Student: The site is a largely helical surface of a Streptomyces tetracycline repressor-like C-terminal domain, where leucines, valines and alanines lie among charged and polar side chains. How does a 79-residue minibinder cover the greasy parts while accommodating their polar neighbours?

The target: MARHEADRVIHDQQELSSLTSWAAWYQWRDKVVDRYRAQGTDCPLHAALSQLGTASDAASTVAGELLDQWQQQLAAGIRRMRDGDEIAHALDADREAAALLAGIQGGVLILLTTDRIAHLEAALDLGIAHLRAPGRRDR

The starting binder: QSLEEIYDEIIEILEDAEERLEEDADDDDDDEVEERLFPFSFYAPIFRFLSRKLLEIGGEETKKGLKILKKAAKKMFAQ

Tutor: Mainly with its second and third helices. All structures and binding changes here are computed by a model, not measured. Each step swaps binder residues in the baseline, the best design so far.

Student: Binder Leu50 lies against target Leu49, Val62 and Leu66, and Met76 against target Pro44. Following Leu50→Val and Met76→Phe, how does binding compare?

Tutor: It's predicted to be far worse, with no reliable placement of the binder. Valine may fall short of that hydrophobic patch, or phenylalanine may crowd Pro44.

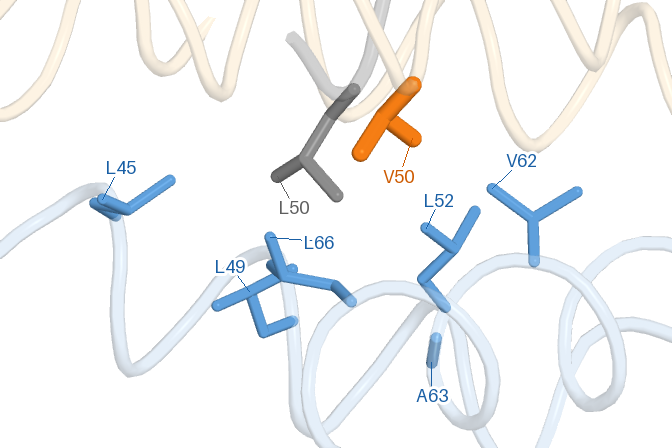
Leu50→Val near target Leu49, Val62 and Leu66, with the old side chain gray, the new orange and target residues blue. Throughout, dashed lines are the polar contacts of just the one model drawn; some don't hold up in repeat predictions, and the text doesn't count them.

Student: Phe42 rests on target Arg35, and Ala72 on target Pro44. What's the net effect of Phe42→Leu with Ala72→Pro?

Tutor: A large predicted loss, again without a trustworthy complex. Proline may disrupt the third helix, though losing the ring against arginine could also matter.

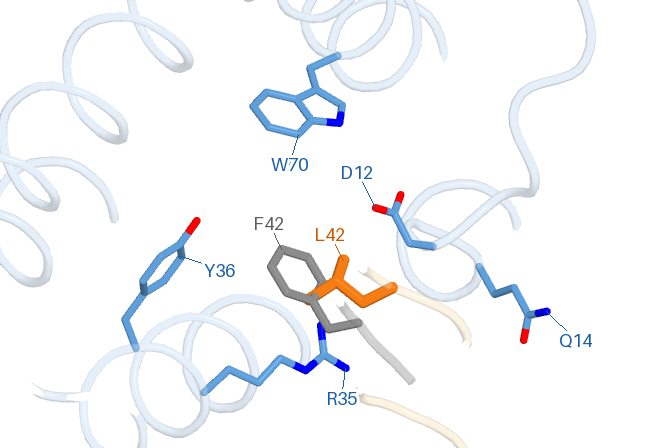
Phe42→Leu near target Arg35 and Tyr36.

Student: Lys53 forms a salt bridge with target Asp7 and touches Val62. Is Lys53→Arg, together with Phe42→Tyr, neutral?

Tutor: No, it's predicted to be beneficial, and becomes the baseline. Tyr42 stays on target Arg35, while Arg53 keeps Val62 and pairs with target Glu65 instead. Arginine's broad charged tip may suit that partner, but the swaps share the credit.

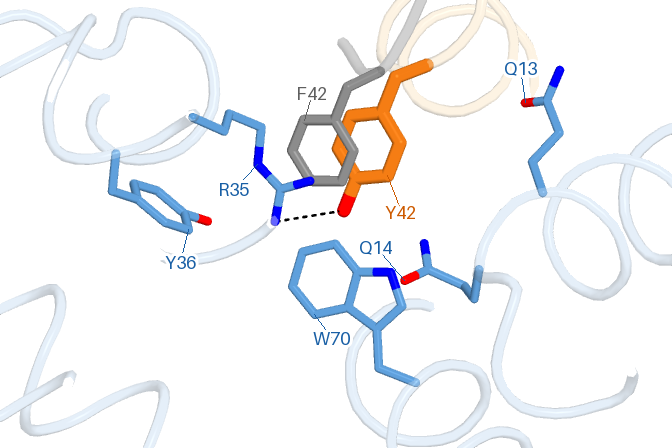
Phe42→Tyr near target Arg35, Tyr36 and Trp70.

Student: Tyr42 meets target Arg35; Ile68 covers target Ala48, Gln51 and Leu52. Do Tyr42→Glu and Ile68→Thr make the association less stable?

Tutor: Yes, in the prediction. Glu42 gains a salt bridge to Arg35, but Thr68 loses Leu52, and binder Lys64 leaves target Ala55. The charge pair probably can't repay the lost packing.

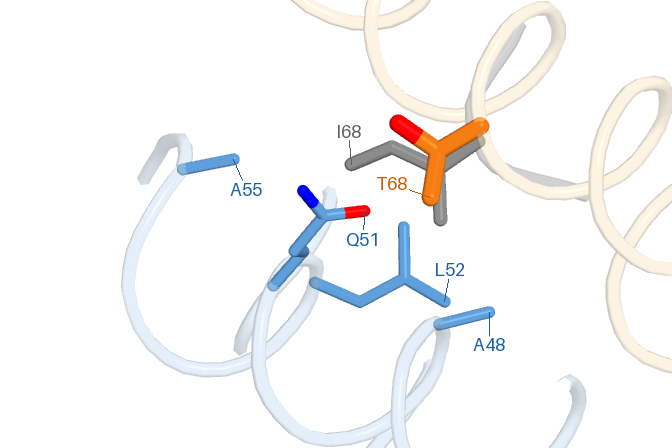
Ile68→Thr near target Ala48, Gln51 and Leu52.

Student: Tyr43 hydrogen-bonds to target Gln39 and presses against it, Arg35 and Leu45. Would Tyr43→His help or hurt?

Tutor: The model says hurt. Histidine keeps the hydrogen bond and Leu45 but loses the other packing, suggesting that the larger ring matters.

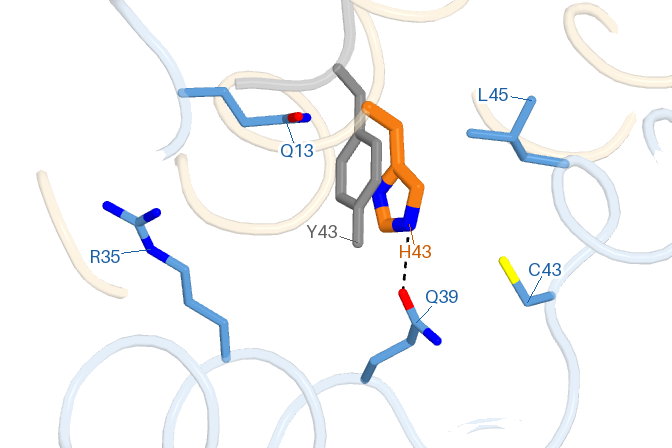
Tyr43→His near target Arg35, Gln39 and Leu45.

Student: Ile46 contacts target Leu45, Leu66 and Trp70. Glu61 touches target Ala58 and has a backbone hydrogen bond with Ser56. How do Ile46→Phe and Glu61→Val compare with the baseline?

Tutor: Predicted binding is much worse. Phe46 keeps the same partners, while Val61 only grazes its own. The lost hydrogen bond or a crowded ring could be responsible.

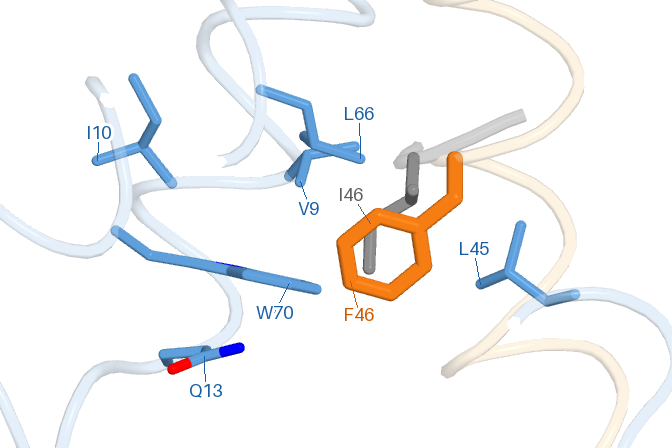
Ile46→Phe near target Leu45, Leu66 and Trp70.

Student: Arg53 pairs with target Glu65 and touches Val62, while Glu56 has no lasting partner. What's the net effect of Arg53→His and Glu56→Lys?

Tutor: A large computed loss. His53 keeps Val62 but offers Glu65 only a hydrogen bond, Lys56 finds no partner, and binder Ile46 leaves target Leu66. Losing the salt bridge plausibly contributes.

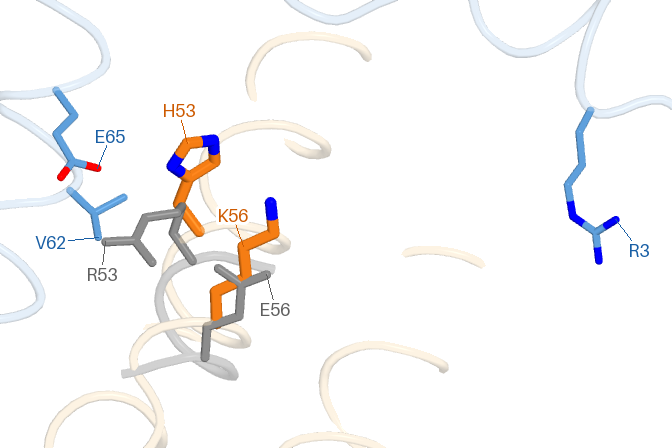
Arg53→His and Glu56→Lys near target Arg3, Val62 and Glu65.

Student: Phe49 lies across target Glu65, Leu66 and Gln69. Is Phe49→Glu neutral, alongside Tyr42→His at target Arg35?

Tutor: No, it's predicted to be highly detrimental, leaving no dependable binding arrangement. A carboxylate beside Leu66 and Glu65 may be both poorly solvated and repelled, though His42 could contribute.

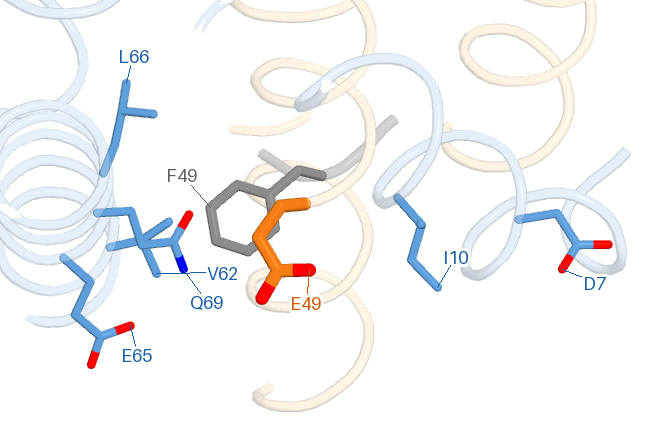
Phe49→Glu near target Glu65, Leu66 and Gln69.

Student: Met76 touches target Pro44. Does Met76→Gln destabilize the association?

Tutor: No, the modelled association becomes more stable, so Gln76 joins the baseline. It still touches Pro44, and the contacts don't explain the gain. Perhaps a polar tip suits this edge of the site.

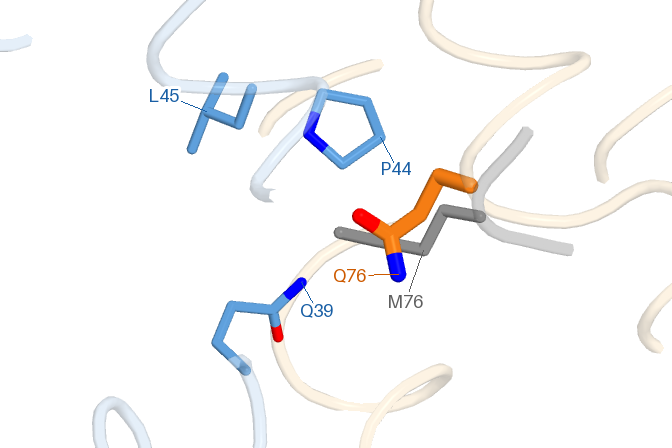
Met76→Gln near target Gln39, Pro44 and Leu45.

Student: Would Phe49→Trp help or hurt against target Glu65, Leu66 and Gln69?

Tutor: Neither, really, by the prediction, so Phe49 stays. Tryptophan keeps Glu65 and Leu66 and trades Gln69 for target Ala6. There seems to be room for a larger ring, but no reward.

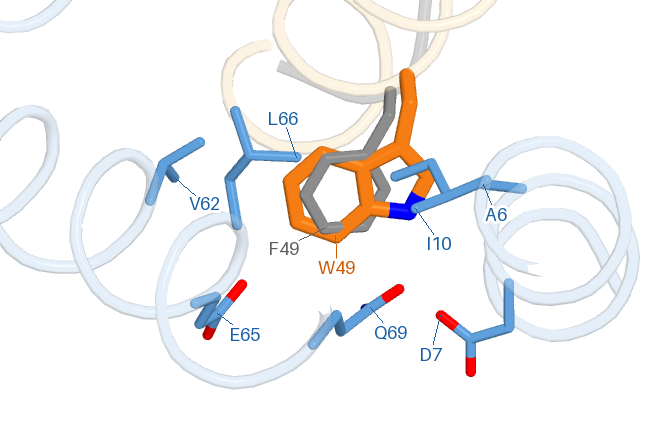
Phe49→Trp near target Ala6, Glu65 and Leu66.

Student: Take Phe49→Ile at that same patch, plus Ile68→Leu at target Ala48, Gln51 and Leu52. How does binding compare?

Tutor: It's expected to be far worse. Ile49 shifts to target Ala6 and Ile10, and Leu68 keeps only Gln51. Both remain hydrophobic, so shape probably matters, at either position or both.

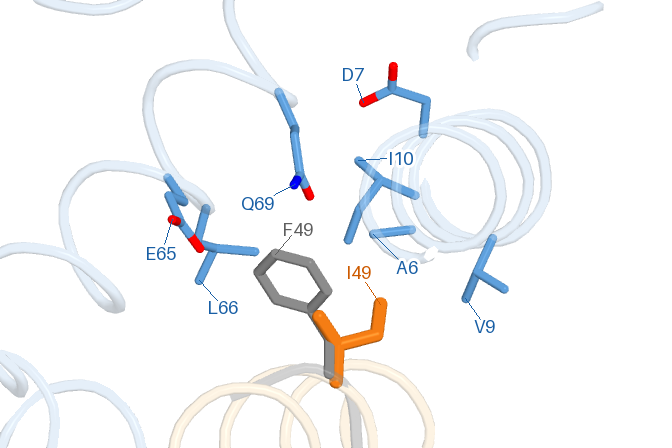
Phe49→Ile near target Ala6, Ile10 and Leu66.

Student: What's the net effect of Ile68→Lys alone, on the target's Ala48, Gln51 and Leu52?

Tutor: A large predicted loss. Lysine touches and hydrogen-bonds to Gln51 but abandons Ala48 and Leu52, while binder Glu61 and Lys64 lose their contacts. Isoleucine's branched, nonpolar shape seems to seat this helix.

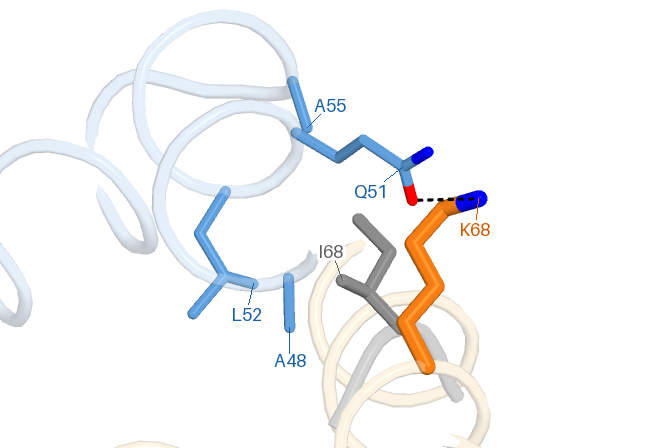
Ile68→Lys near target Ala48, Gln51 and Leu52.

Student: Pro45 only brushes target Gln13. Is Pro45→Phe neutral?

Tutor: No, it's detrimental in the model. Phe45 reaches target Val9, but binder Arg48 comes near the like-charged target Arg8, and Glu61 loses its hydrogen bond. The bulk may nudge the binder out of position.

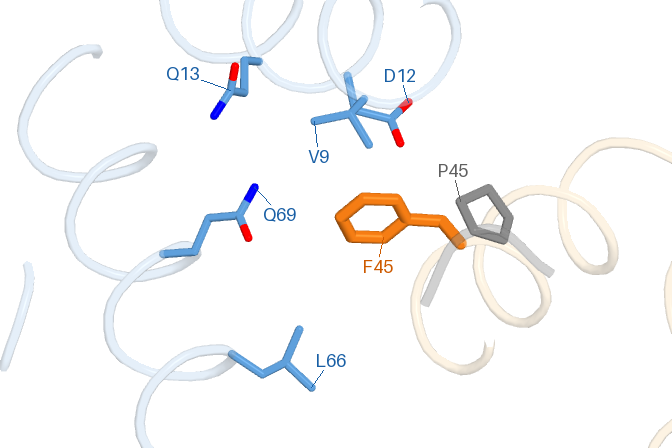
Pro45→Phe near target Val9 and Gln13.

Student: Tyr43 hydrogen-bonds to target Gln39 and contacts Cys43 and Leu45; Arg53 holds target Val62 and Glu65. Do Tyr43→Phe and Arg53→Pro make the association less stable?

Tutor: Yes, far less in the prediction, and the binder docks differently. Phe43 lands on target Ala59, Val62 and Ala63; Pro53 meets target Val32, Tyr36 and Trp70, with a backbone hydrogen bond to Trp28. Removing both polar anchors, or putting proline within the helix, may undo the original fit.

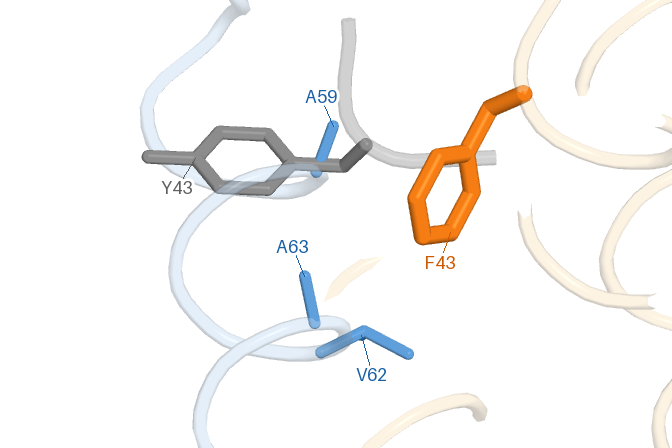
Tyr43→Phe near target Ala59, Val62 and Ala63, with the old binder laid onto the new pose.

Student: Back at Pro45, with its light touch on target Gln13, would Pro45→His help or hurt?

Tutor: It's predicted to hurt. Histidine finds no steady partner, and binder Phe38 leaves target Arg35, although Gln76 gains a hydrogen bond to target Gln39. Since phenylalanine also loses, proline's compactness or backbone constraint may be what counts.

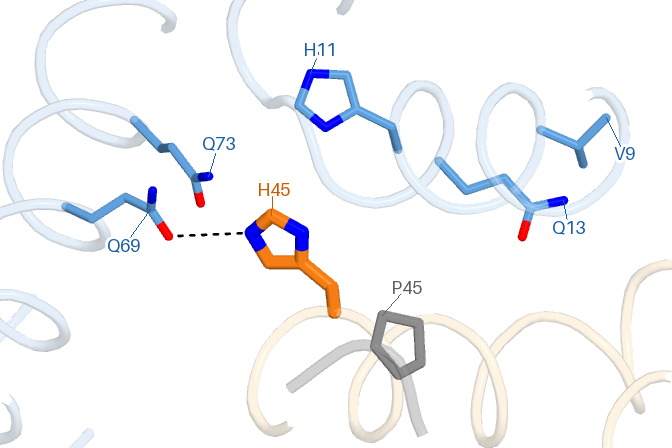
Pro45→His near target Val9 and Gln13.

Student: Phe49 covers target Glu65, Leu66 and Gln69, and Ala72 touches target Pro44. Following Phe49→Leu and Ala72→Trp, how does binding compare?

Tutor: It's predicted to be comparable, so the baseline stands. Leu49 makes no lasting contact, while Trp72 spreads over target Pro44, Ala47, Ala48 and Gln51, hydrogen-bonding to the last. A gain may be offsetting a loss.

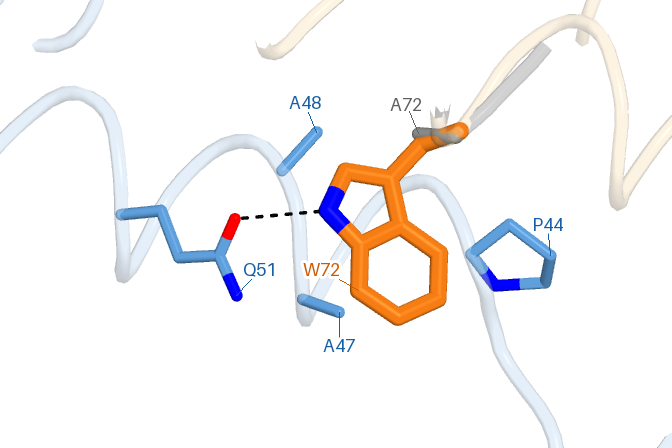
Ala72→Trp near target Pro44, Ala47, Ala48 and Gln51.

Student: Pro39 has no steady partner, and Leu69 just skims target Ala48 and Leu52. What's the net effect of Pro39→Leu with Leu69→Met?

Tutor: A predicted gain, and both are kept. Leu39 settles against target Arg35, Ala38 and Gln39, and Met69 against Leu52. Nearby, binder Glu35 reaches target Ala38, and Phe38 reaches target Lys31 and Asp34. Filling loose spots likely helps, though neither swap is isolated.

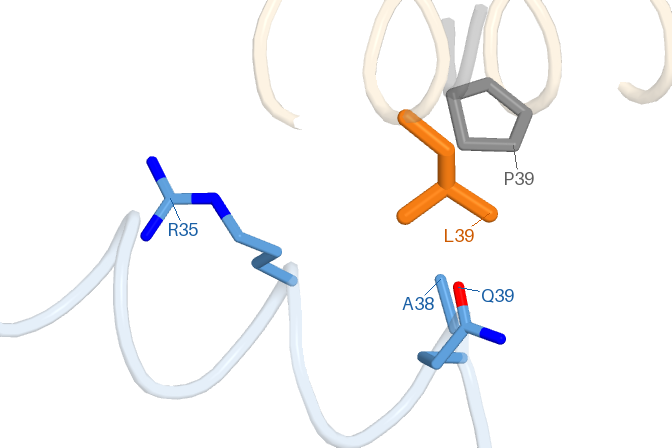
Pro39→Leu near target Arg35, Ala38 and Gln39.

Student: Which design comes out best?

Tutor: That last one, carrying Pro39→Leu, Phe42→Tyr, Lys53→Arg, Leu69→Met and Met76→Gln. Its interface is confidently modelled, and its predicted binding is far better than the start's.

The final binder: QSLEEIYDEIIEILEDAEERLEEDADDDDDDEVEERLFLFSYYAPIFRFLSRRLLEIGGEETKKGLKIMKKAAKKQFAQ

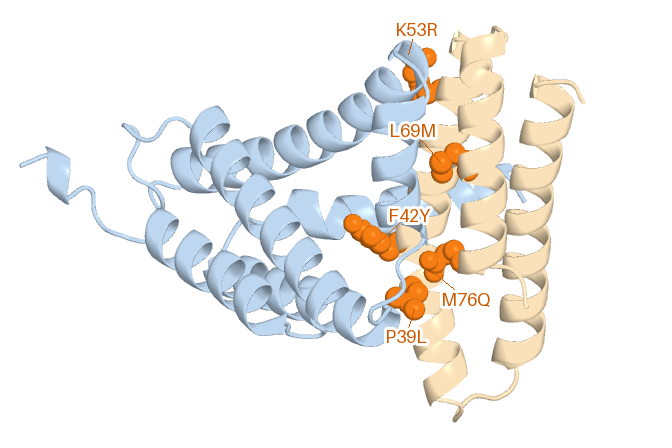
The final complex, with the target pale blue, the binder pale orange and side chains that differ from the start as orange spheres.

Student: So what does this target want from a binder?

Tutor: The predictions favor a closely fitted nonpolar middle: binder Ile46, Leu50 and Ile68 over the target's Leu45, Leu66, Val62, Ala48 and Leu52, with Met69 alongside. They favor Phe38, Leu39 and Tyr42 against target Arg35, a large ring at binder position 49, and proline at 45. Around that, they favor polar groups that also pack: Tyr43 and Gln76 by target Gln39, and Arg53 paired with target Glu65.

They disfavor lysine at 68, bulky rings at 45 and histidine at 43. Less certainly, because those swaps come in pairs, they disfavor an acid at 49, a shorter side chain at 50, new prolines within the helices, and trading nonpolar packing for a salt bridge.